The starting design is an antibody Fv set against the molybdopterin synthase sulfur carrier subunit from Acidimicrobiales. Its structures and all binding changes come from computer prediction, with nothing measured at the bench.

Target: MPRLLFFAAAREAAGLGAMDVTATTVSEAIGEAVARLPDSFGMVLPSCRVWLNGEPTDGHERCGEADEIAFIPPVSGGSL

Starting design, numbered sequentially along each chain: VH: EVQLLESGGDLIQPGGSLRLSCAASGVTVSDYDMSWVRQAPGKGLEWVSIIFIYGYISYADSVKGRFTISRDNSKNTLYLQMHSLRAEDTAVYYCARDRFHGYMDVWGKGTTVTVSS VL: DIVMTQSPSFLSASVGDRVTITCRASQGISDGLAWYQQKPGKAPKLLIQAASKLQSGVPSRFSGSGSGTEFTLTISSLQPEDFATYYCQQDQFMPYTFGQGTKVEIK

Computed backbone of the complex, before any changes:
């Protein structure tokens, strides 16, 4: 099960720091998070950088048990 | 070769409804963020709506509650359903492929919507 | 919403001129800025993404710079095919917003 990690404003919006998902692609994993988490997460998400195992992602990659997907909101421009 | 082709633009009266289509080839619409962008005659570009690769949808304030973006993956097609059309919705409507949370690297040729009495 | 302000709105230039267009964001957007070229009757074409990364197939006379709130598109030696309208667009925050455009005309 891929593990999602939420940082800073993404953690505040999600209401937790980590969750496990059953999806097999990064985009599906994000979709599962959007469906399960508060609406506040969906609002912050488009401004986040998303990393798969420490590398930027387009959302296409397959993911599984050993994978971590990190949600990193902007450091210097975000005011929400 | 990636190509996007919009259709469904028409002349319509205020208050009317219209559905725009964007047929894709050389790309799978569900693999990318996809946007609608419009341009009123003689005016600049205005972003209208996006459906993200992960399914989340966002709208410009000017169209919220009136327009609905969707995609049909079996037809490889993006849609924009428009209701309660107003004169200020008159524009060329482009569909575009976005790169993840970003810029639009492929554009269609546009389809023209004219809202006039 | 983040307001994108381009300067100038209109520019008259000759072939061979160095052209500079600026774009200002109403708040910091890091490097989340793209530049587009649009010719009459045509769809916009992406030139530059992430403030400075030139798209494949775009001539090297185009360059972009800036971060935060101020950004610049430069055409080092204007060519006949460069007469067009140029738009900046921020992609850091929803909703995505465009500048009002800069029309580059032949002098």
């Amino acid at each position: 099960m891929p593990r999602l990690l939420f940082f800073a404003a993404a953690r505040e919006a999600a209401g937790l720091g980590a969750m496990d998902v059953t999806a097999t692609t990064v985009s599906e994993a994000i979709g599962e998070a959007v469906a399960r988490l508060p609406d506040s997460f969906g609002m912050v998400l488009p401004s986040c950088r998303v990393w798969l195992n420490g590398e930027p992602t387009d959302g296409h990659e397959r993911c599984g048990e050993a994978d971590e997907i990190a949600f990193i909101p902007p450091v210097s421009g975000g005011s929400l | 070769e990636v190509q996007l082709l919009e259709s469904g633009g028409d002349l319509i009266q205020p208050g009317g409804s219209l559905r725009l289509s964007c047929a894709a080839s050389g790309v799978t619409v569900s693999d990318y963020d996809m946007s609608w962008v419009r341009q009123a005659p003689g005016k600049g570009l205005e972003w209208v709506s996006i459906i993200f690769i992960y399914g989340y949808i966002s709208y410009a304030d000017s169209v919220k509650g009136r327009f609905t973006i969707s995609r049909d993956n079996s037809k490889n097609t993006l849609y924009l359903q428009m209701h309660s059309l107003r004169a200020e919705d008159t524009a060329v409507y482009y569909c575009a492929r976005d790169r993840f949370h970003g810029y639009m690297d492929v554009w269609g040729k546009g389809t023209t919507v004219t809202v006039s009495s | 919403d983040i307001v994108m302000t381009q300067s100038p709105s209109f520019l008259s230039a000759s072939v061979g001129d160095r052209v500079t267009i600026t774009c200002r964001a109403s708040q910091g957007i890091s490097d989340g800025l793209a530049w587009y070229q649009q010719k009459p009757g045509k769809a916009p074409k992406l030139l530059i993404q992430a403030a400075s990364k030139l798209q494949s197939g775009v001539p090297s006379r185009f360059s972009g710079s800036g971060s935060g709130t101020e950004f610049t598109l430069t055409i080092s030696s204007l060519q006949p095919e460069d007469f067009a309208t140029y738009y900046c667009q921020q992609d850091q925050f929803m909703p995505y917003t465009f500048g009002q455009g800069t029309k580059v005309e032949i002098k």

Heavy-chain F52, Y54 and Y56 cover a helical, largely nonpolar target surface including I30, V34, L45 and P46. Heavy-chain F100 lies against target I30, V50 and D58, while heavy-chain H101 hydrogen-bonds to the target backbone at P46 and C48. Light-chain Q92, F93 and M94 gather around target P46, S47 and P74, and light-chain D31 forms a salt bridge with target R49. Each trial mutates the best design so far, the incumbent.

Problem: Does predicted binding go up, down or stay flat with heavy-chain Y32R+Y56L and light-chain G28L?

Solution: Up, and all three mutations carry forward. Heavy-chain R32 only grazes target H60, where tyrosine rested, and the acidic target D58. The smaller heavy-chain L56 gives up target V34 but still covers G42 and P46, a nonpolar spot suited to leucine. Light-chain L28 gains a backbone-to-backbone hydrogen bond with target G78. No single mutation can claim the gain.

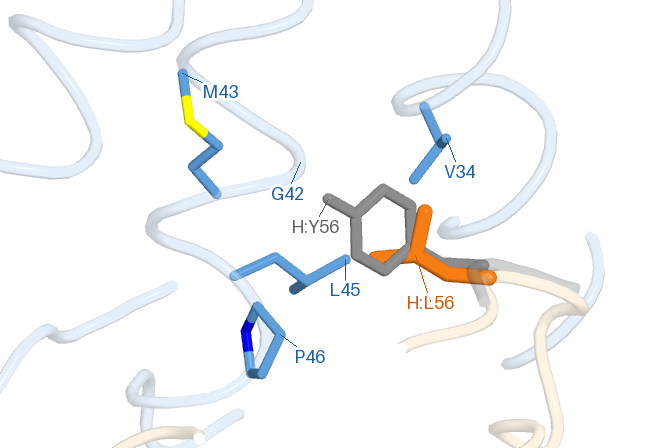
Heavy-chain Y56L near target V34, G42 and P46, with the old side chain gray, the new one orange and target residues blue. Only one of the repeated predictions is pictured each time, with dashes for its possible hydrogen bonds; the description keeps to bonds found in a majority of the models.

Problem: Is heavy-chain R32K+Y54V+F100Y a good or bad idea for predicted binding?

Solution: A bad one: it falls sharply, and no reliable bound arrangement emerges. Heavy-chain Y54 lies across target S27, I30 and L45, a span valine probably cannot cover. Tyrosine at heavy-chain 100 brings a hydroxyl toward the nonpolar target I30 and V50. Either could cost more than the conservative lysine swap.

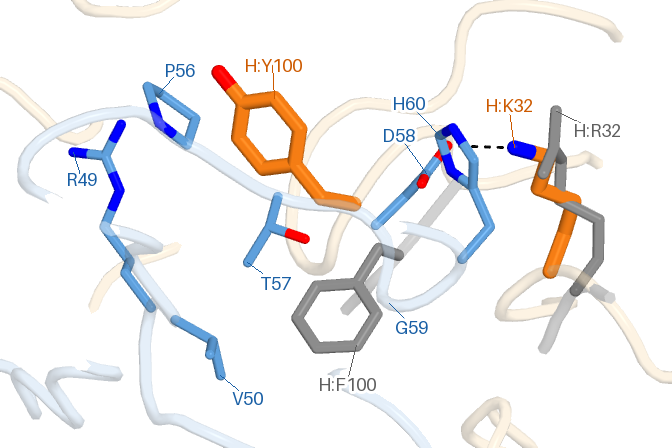
Heavy-chain F100Y and R32K near target V50, D58 and H60.

Problem: Is it true that heavy-chain Y54L and light-chain L28N leave predicted binding unaffected?

Solution: No, it drops steeply, and the model cannot settle on a complex. Leucine is hydrophobic but lacks the reach and flat face that heavy-chain Y54 offers target I30 and L45. Asparagine could in principle keep the backbone bond at light-chain 28, so suspicion leans toward the lost ring.

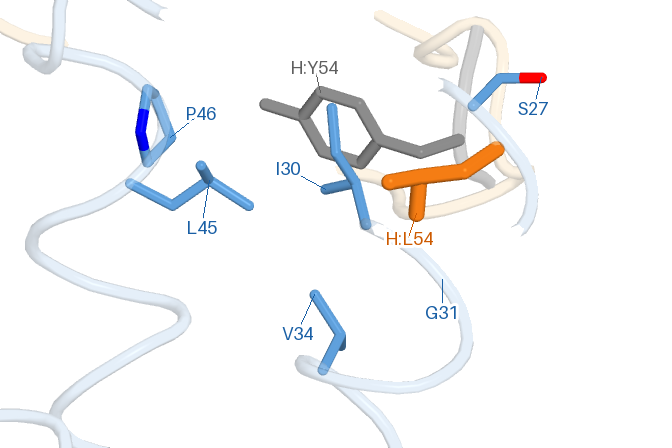
Heavy-chain Y54L, laid onto the incumbent's pose, near target S27, I30 and L45.

Problem: Does light-chain G32D+Q92L leave predicted binding intact?

Solution: Yes, and it improves it, so both mutations join the incumbent. Light-chain G32 has no lasting contact, whereas aspartate pairs with the positive charge of target R49. Light-chain L92 loses glutamine's hydrogen bond to the target S47 backbone, but keeps its own backbone bond to S47 and lies against P74. Acid beside arginine and leucine beside proline are both sensible matches, though their contributions cannot be separated.

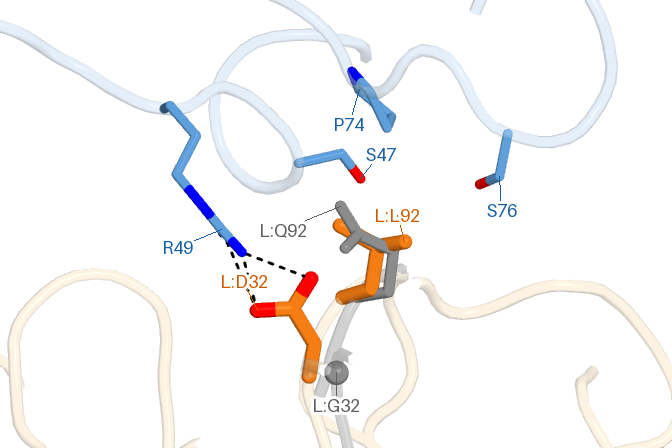
Light-chain Q92L and G32D near target S47, R49 and P74.

Problem: Would light-chain D31N+F93S be expected to outcompete the incumbent?

Solution: No, it would plausibly lose by a wide margin. Neutral light-chain N31 gives up the salt bridge and merely brushes target R49. Light-chain F93 covers target S47, P74 and L80, while serine hardly reaches S47. Heavy-chain L56 also loses target P46, suggesting that the disturbance spreads across the interface.

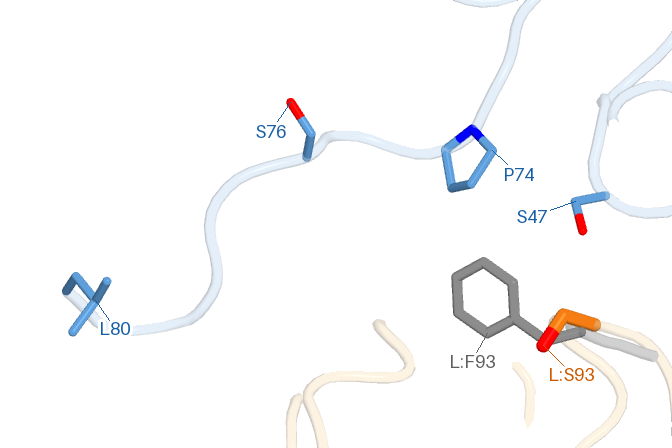
Light-chain F93S near target S47, P74 and L80.

Problem: Is the variant with heavy-chain I53L and light-chain D32E predicted to bind better or worse than the incumbent?

Solution: Worse. Heavy-chain L53 still rests on target S27 and adds G59. Light-chain E32 keeps the salt bridge to target R49, but light-chain D31 loses its own. The longer acid may crowd out its neighbor, although the leucine could also be responsible.

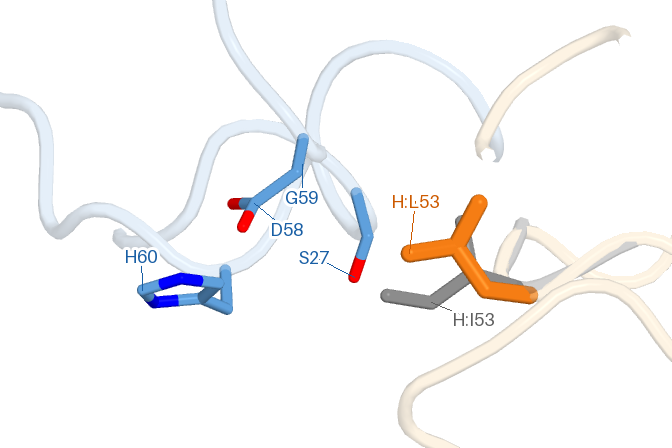
Heavy-chain I53L near target S27 and G59.

Problem: Up, down or flat: where does heavy-chain R32F+F100W take predicted binding?

Solution: Far down, with no dependable placement on the target. Heavy-chain F100 fits against target I30, V50 and D58, and tryptophan may be too large there, as tyrosine may have been. Phenylalanine at heavy-chain 32 also removes a charge that only skims target H60. Position 32 changes in both trials that enlarge F100, so the blame stays shared.

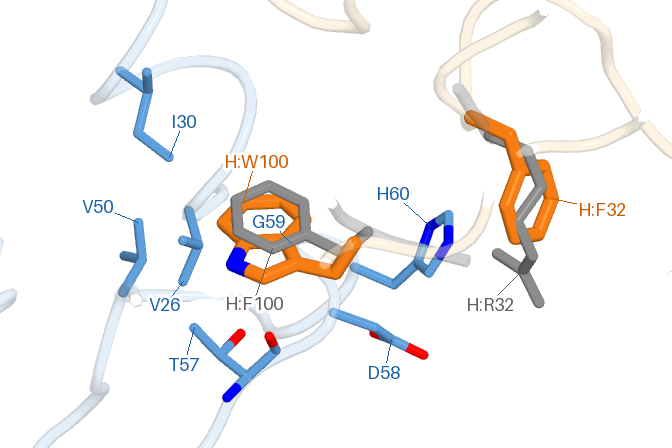
Heavy-chain F100W and R32F near target I30, V50, D58 and H60.

Problem: How about heavy-chain I53S+L56V with light-chain L92N: good or bad for predicted binding?

Solution: Bad, by a lot. Heavy-chain S53 trades packing on target S27 for a hydrogen bond, and heavy-chain V56 meets target V34 instead of G42 and P46. Light-chain N92 loses the backbone bond to target S47 and scarcely reaches P74. Heavy-chain F100 picks up target T57, but this apparently cannot offset the loss of nonpolar cover.

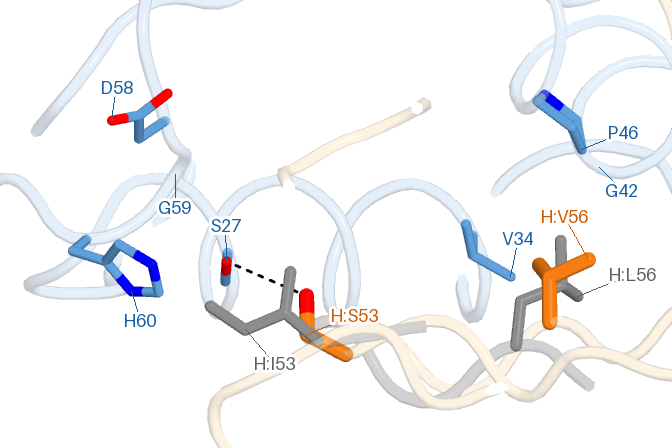
Heavy-chain L56V and I53S near target S27, V34, G42 and P46.

Problem: Is predicted binding indifferent to heavy-chain I53D+G102S?

Solution: No, it falls a long way. Heavy-chain D53 hydrogen-bonds to target S27, as serine did, but gives up isoleucine's packing and puts a negative charge near target D58. Heavy-chain 102 has no stable target contact as glycine or serine, so any harm there is probably indirect, perhaps through the shape of CDR-H3.

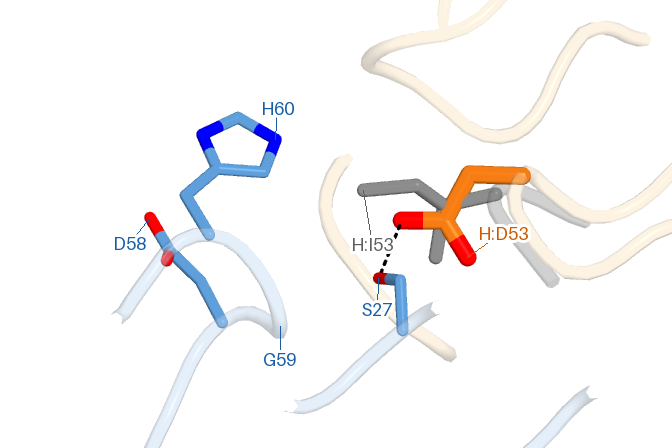
Heavy-chain I53D near target S27 and D58.

Problem: Does predicted binding stay intact under light-chain L28G+D32G+L92Q?

Solution: No, it weakens. This trial restores the starting light chain. Its G32 cannot form a salt bridge to target R49, and although its Q92 now hydrogen-bonds to that arginine, both its backbone bond to target S47 and light-chain F93's packing there disappear. Light-chain 28 only skims the target's tail with either residue, which points toward D32 and L92 as the useful pair.

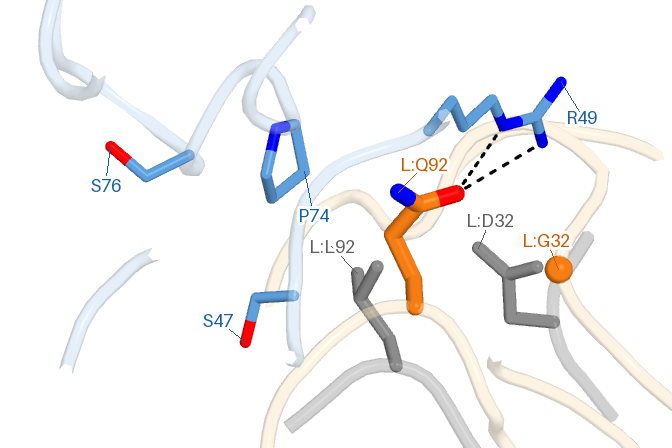
Light-chain L92Q and D32G near target S47, R49 and P74.

Problem: Would the variant with heavy-chain R32Y and light-chain L92Q beat the incumbent in the prediction?

Solution: No, it would trail far behind, without a trustworthy bound structure. Glutamine replaces the leucine beside target P74, and tyrosine replaces an arginine that hardly meets target H60. Both belong to the starting design, so the contacts do not explain so large a fall. Their effect may depend on the surrounding mutations.

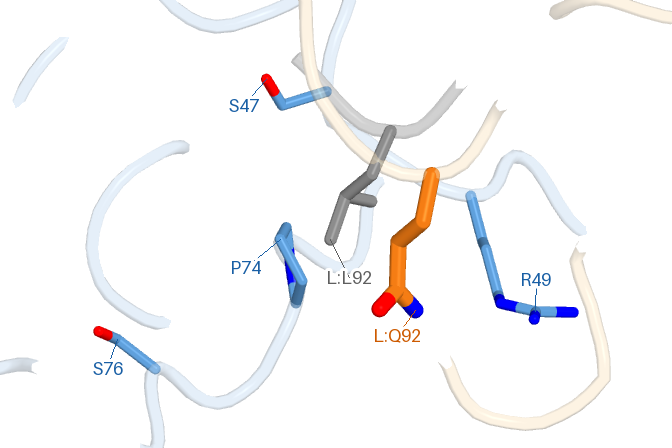
Light-chain L92Q near target S47 and P74.

Problem: Should heavy-chain Y54R with light-chain L28I+F93N give better or worse modelled binding?

Solution: Much worse, and the complex is left uncertain. Arginine brings charge to the nonpolar target I30 and L45, while asparagine removes the ring covering target P74 and L80. Losing two aromatic contacts probably matters more than the mild swap at light-chain 28, beside target G77.

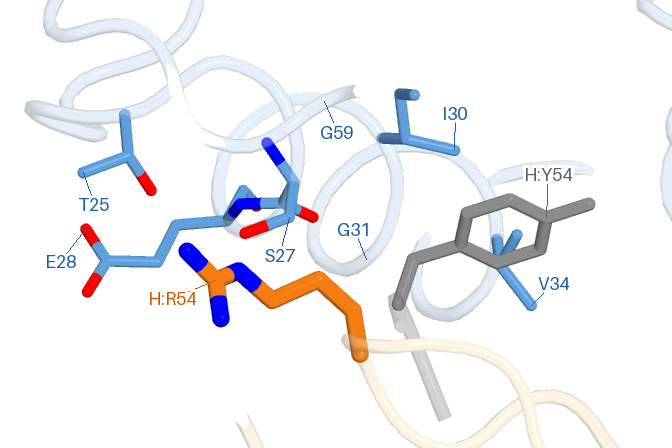
Heavy-chain Y54R, laid onto the incumbent's pose, near target S27, I30 and V34.

Problem: Which way does computed binding move with heavy-chain H101N and light-chain L28P+F93V?

Solution: Steeply down, with no clear binding position. Heavy-chain H101 both lies against target L45 and P46 and bonds to the backbone of P46 and C48, a double role the shorter asparagine may not manage. Valine shrinks light-chain 93 beside target P74, and proline may constrain CDR-L1. Any of these could contribute.

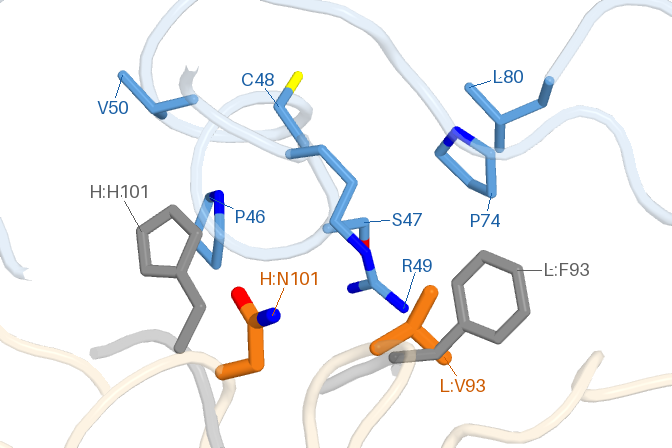
Heavy-chain H101N and light-chain F93V, laid onto the incumbent's pose, near target P46, C48 and P74.

Problem: For predicted binding, is light-chain L28Y+D32F a good move or a bad one?

Solution: A very bad one. Light-chain Y28 settles against target G77, which leucine only grazes, and light-chain F32 lies on target R49 in place of the salt bridge. Aromatic rings can pair well with arginine, but here the added packing seems a poor substitute for opposite charges.

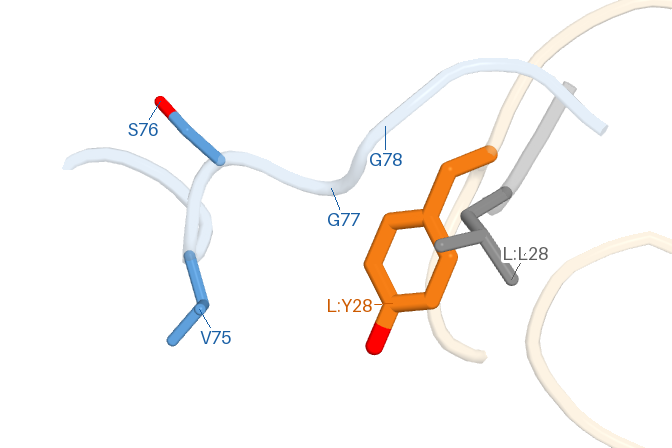
Light-chain L28Y near target S76, G77 and G78.

Problem: Does heavy-chain S58V+D98N leave predicted binding where it is?

Solution: No, it rises, and this variant becomes the incumbent. Neither position holds a steady target contact before or after, and light-chain D31 even loses its salt bridge to target R49, so the contacts do not explain the gain. Valine might steady the strand beside CDR-H2, or removing a charge might adjust CDR-H3.

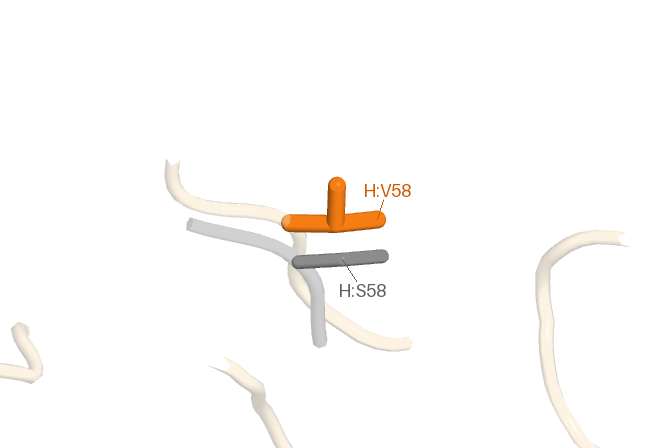
Heavy-chain S58V, with no target residue close enough to be drawn.

Problem: Does modelled binding survive heavy-chain I53H with light-chain D32Q?

Solution: No, it is badly impaired, and no convincing complex forms. Histidine puts a polar ring where heavy-chain I53 meets target S27. Glutamine removes the charge at light-chain 32, by now the only salt-bridge partner of target R49. Both are plausible causes.

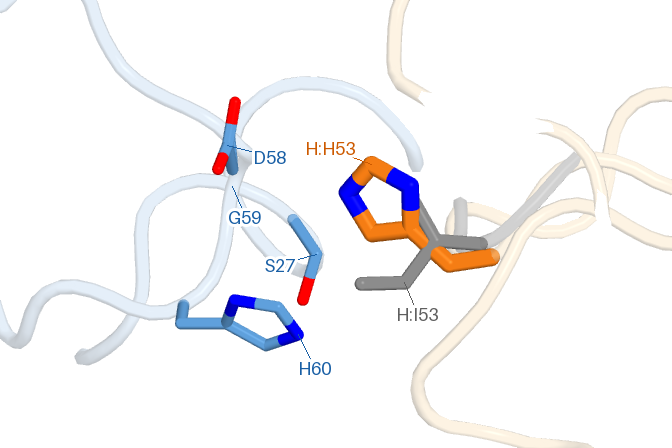
Heavy-chain I53H, laid onto the incumbent's pose, near target S27, D58 and H60.

The best design overall carries heavy-chain Y32R+Y56L+S58V+D98N and light-chain G28L+G32D+Q92L. It is predicted to bind far better than the start, with a well-defined interface that also shows heavy-chain R99 in a salt bridge with target D58.

Final design: VH: EVQLLESGGDLIQPGGSLRLSCAASGVTVSDRDMSWVRQAPGKGLEWVSIIFIYGLIVYADSVKGRFTISRDNSKNTLYLQMHSLRAEDTAVYYCARNRFHGYMDVWGKGTTVTVSS VL: DIVMTQSPSFLSASVGDRVTITCRASQLISDDLAWYQQKPGKAPKLLIQAASKLQSGVPSRFSGSGSGTEFTLTISSLQPEDFATYYCQQDLFMPYTFGQGTKVEIK

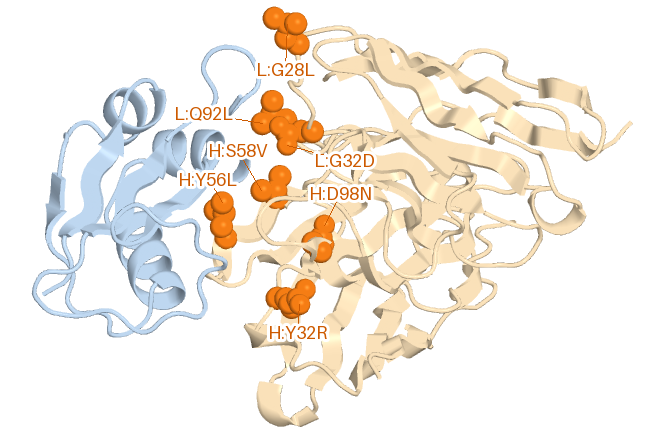
The whole final complex, with the target pale blue, the binder pale orange and side chains that differ from the start as orange spheres.

The predictions favor nonpolar cover over the target's helical face: an aromatic ring at heavy-chain 54 for target I30, V34 and L45, isoleucine at heavy-chain 53 for target S27, and heavy-chain F52 and L56 with light-chain M94 around target P46. In CDR-H3, they favor F100 against target V50 and D58, and H101 bonded to the target backbone. Target S47 and P74 suit light-chain L92 and F93, while target R49 suits a short acid at light-chain 32. The salt bridge from light-chain D31 appears dispensable once D32 is present.

Since mutations always come in groups, the cautions are inferences. The predictions disfavor smaller or more polar side chains at heavy-chain 54 and light-chain 93, larger rings at heavy-chain 100, polar residues at heavy-chain 53, and removing or lengthening the acid at light-chain 32. Extra contacts alone do not ensure better predicted binding, and positions off the interface, such as heavy-chain 58 and 98, can still matter.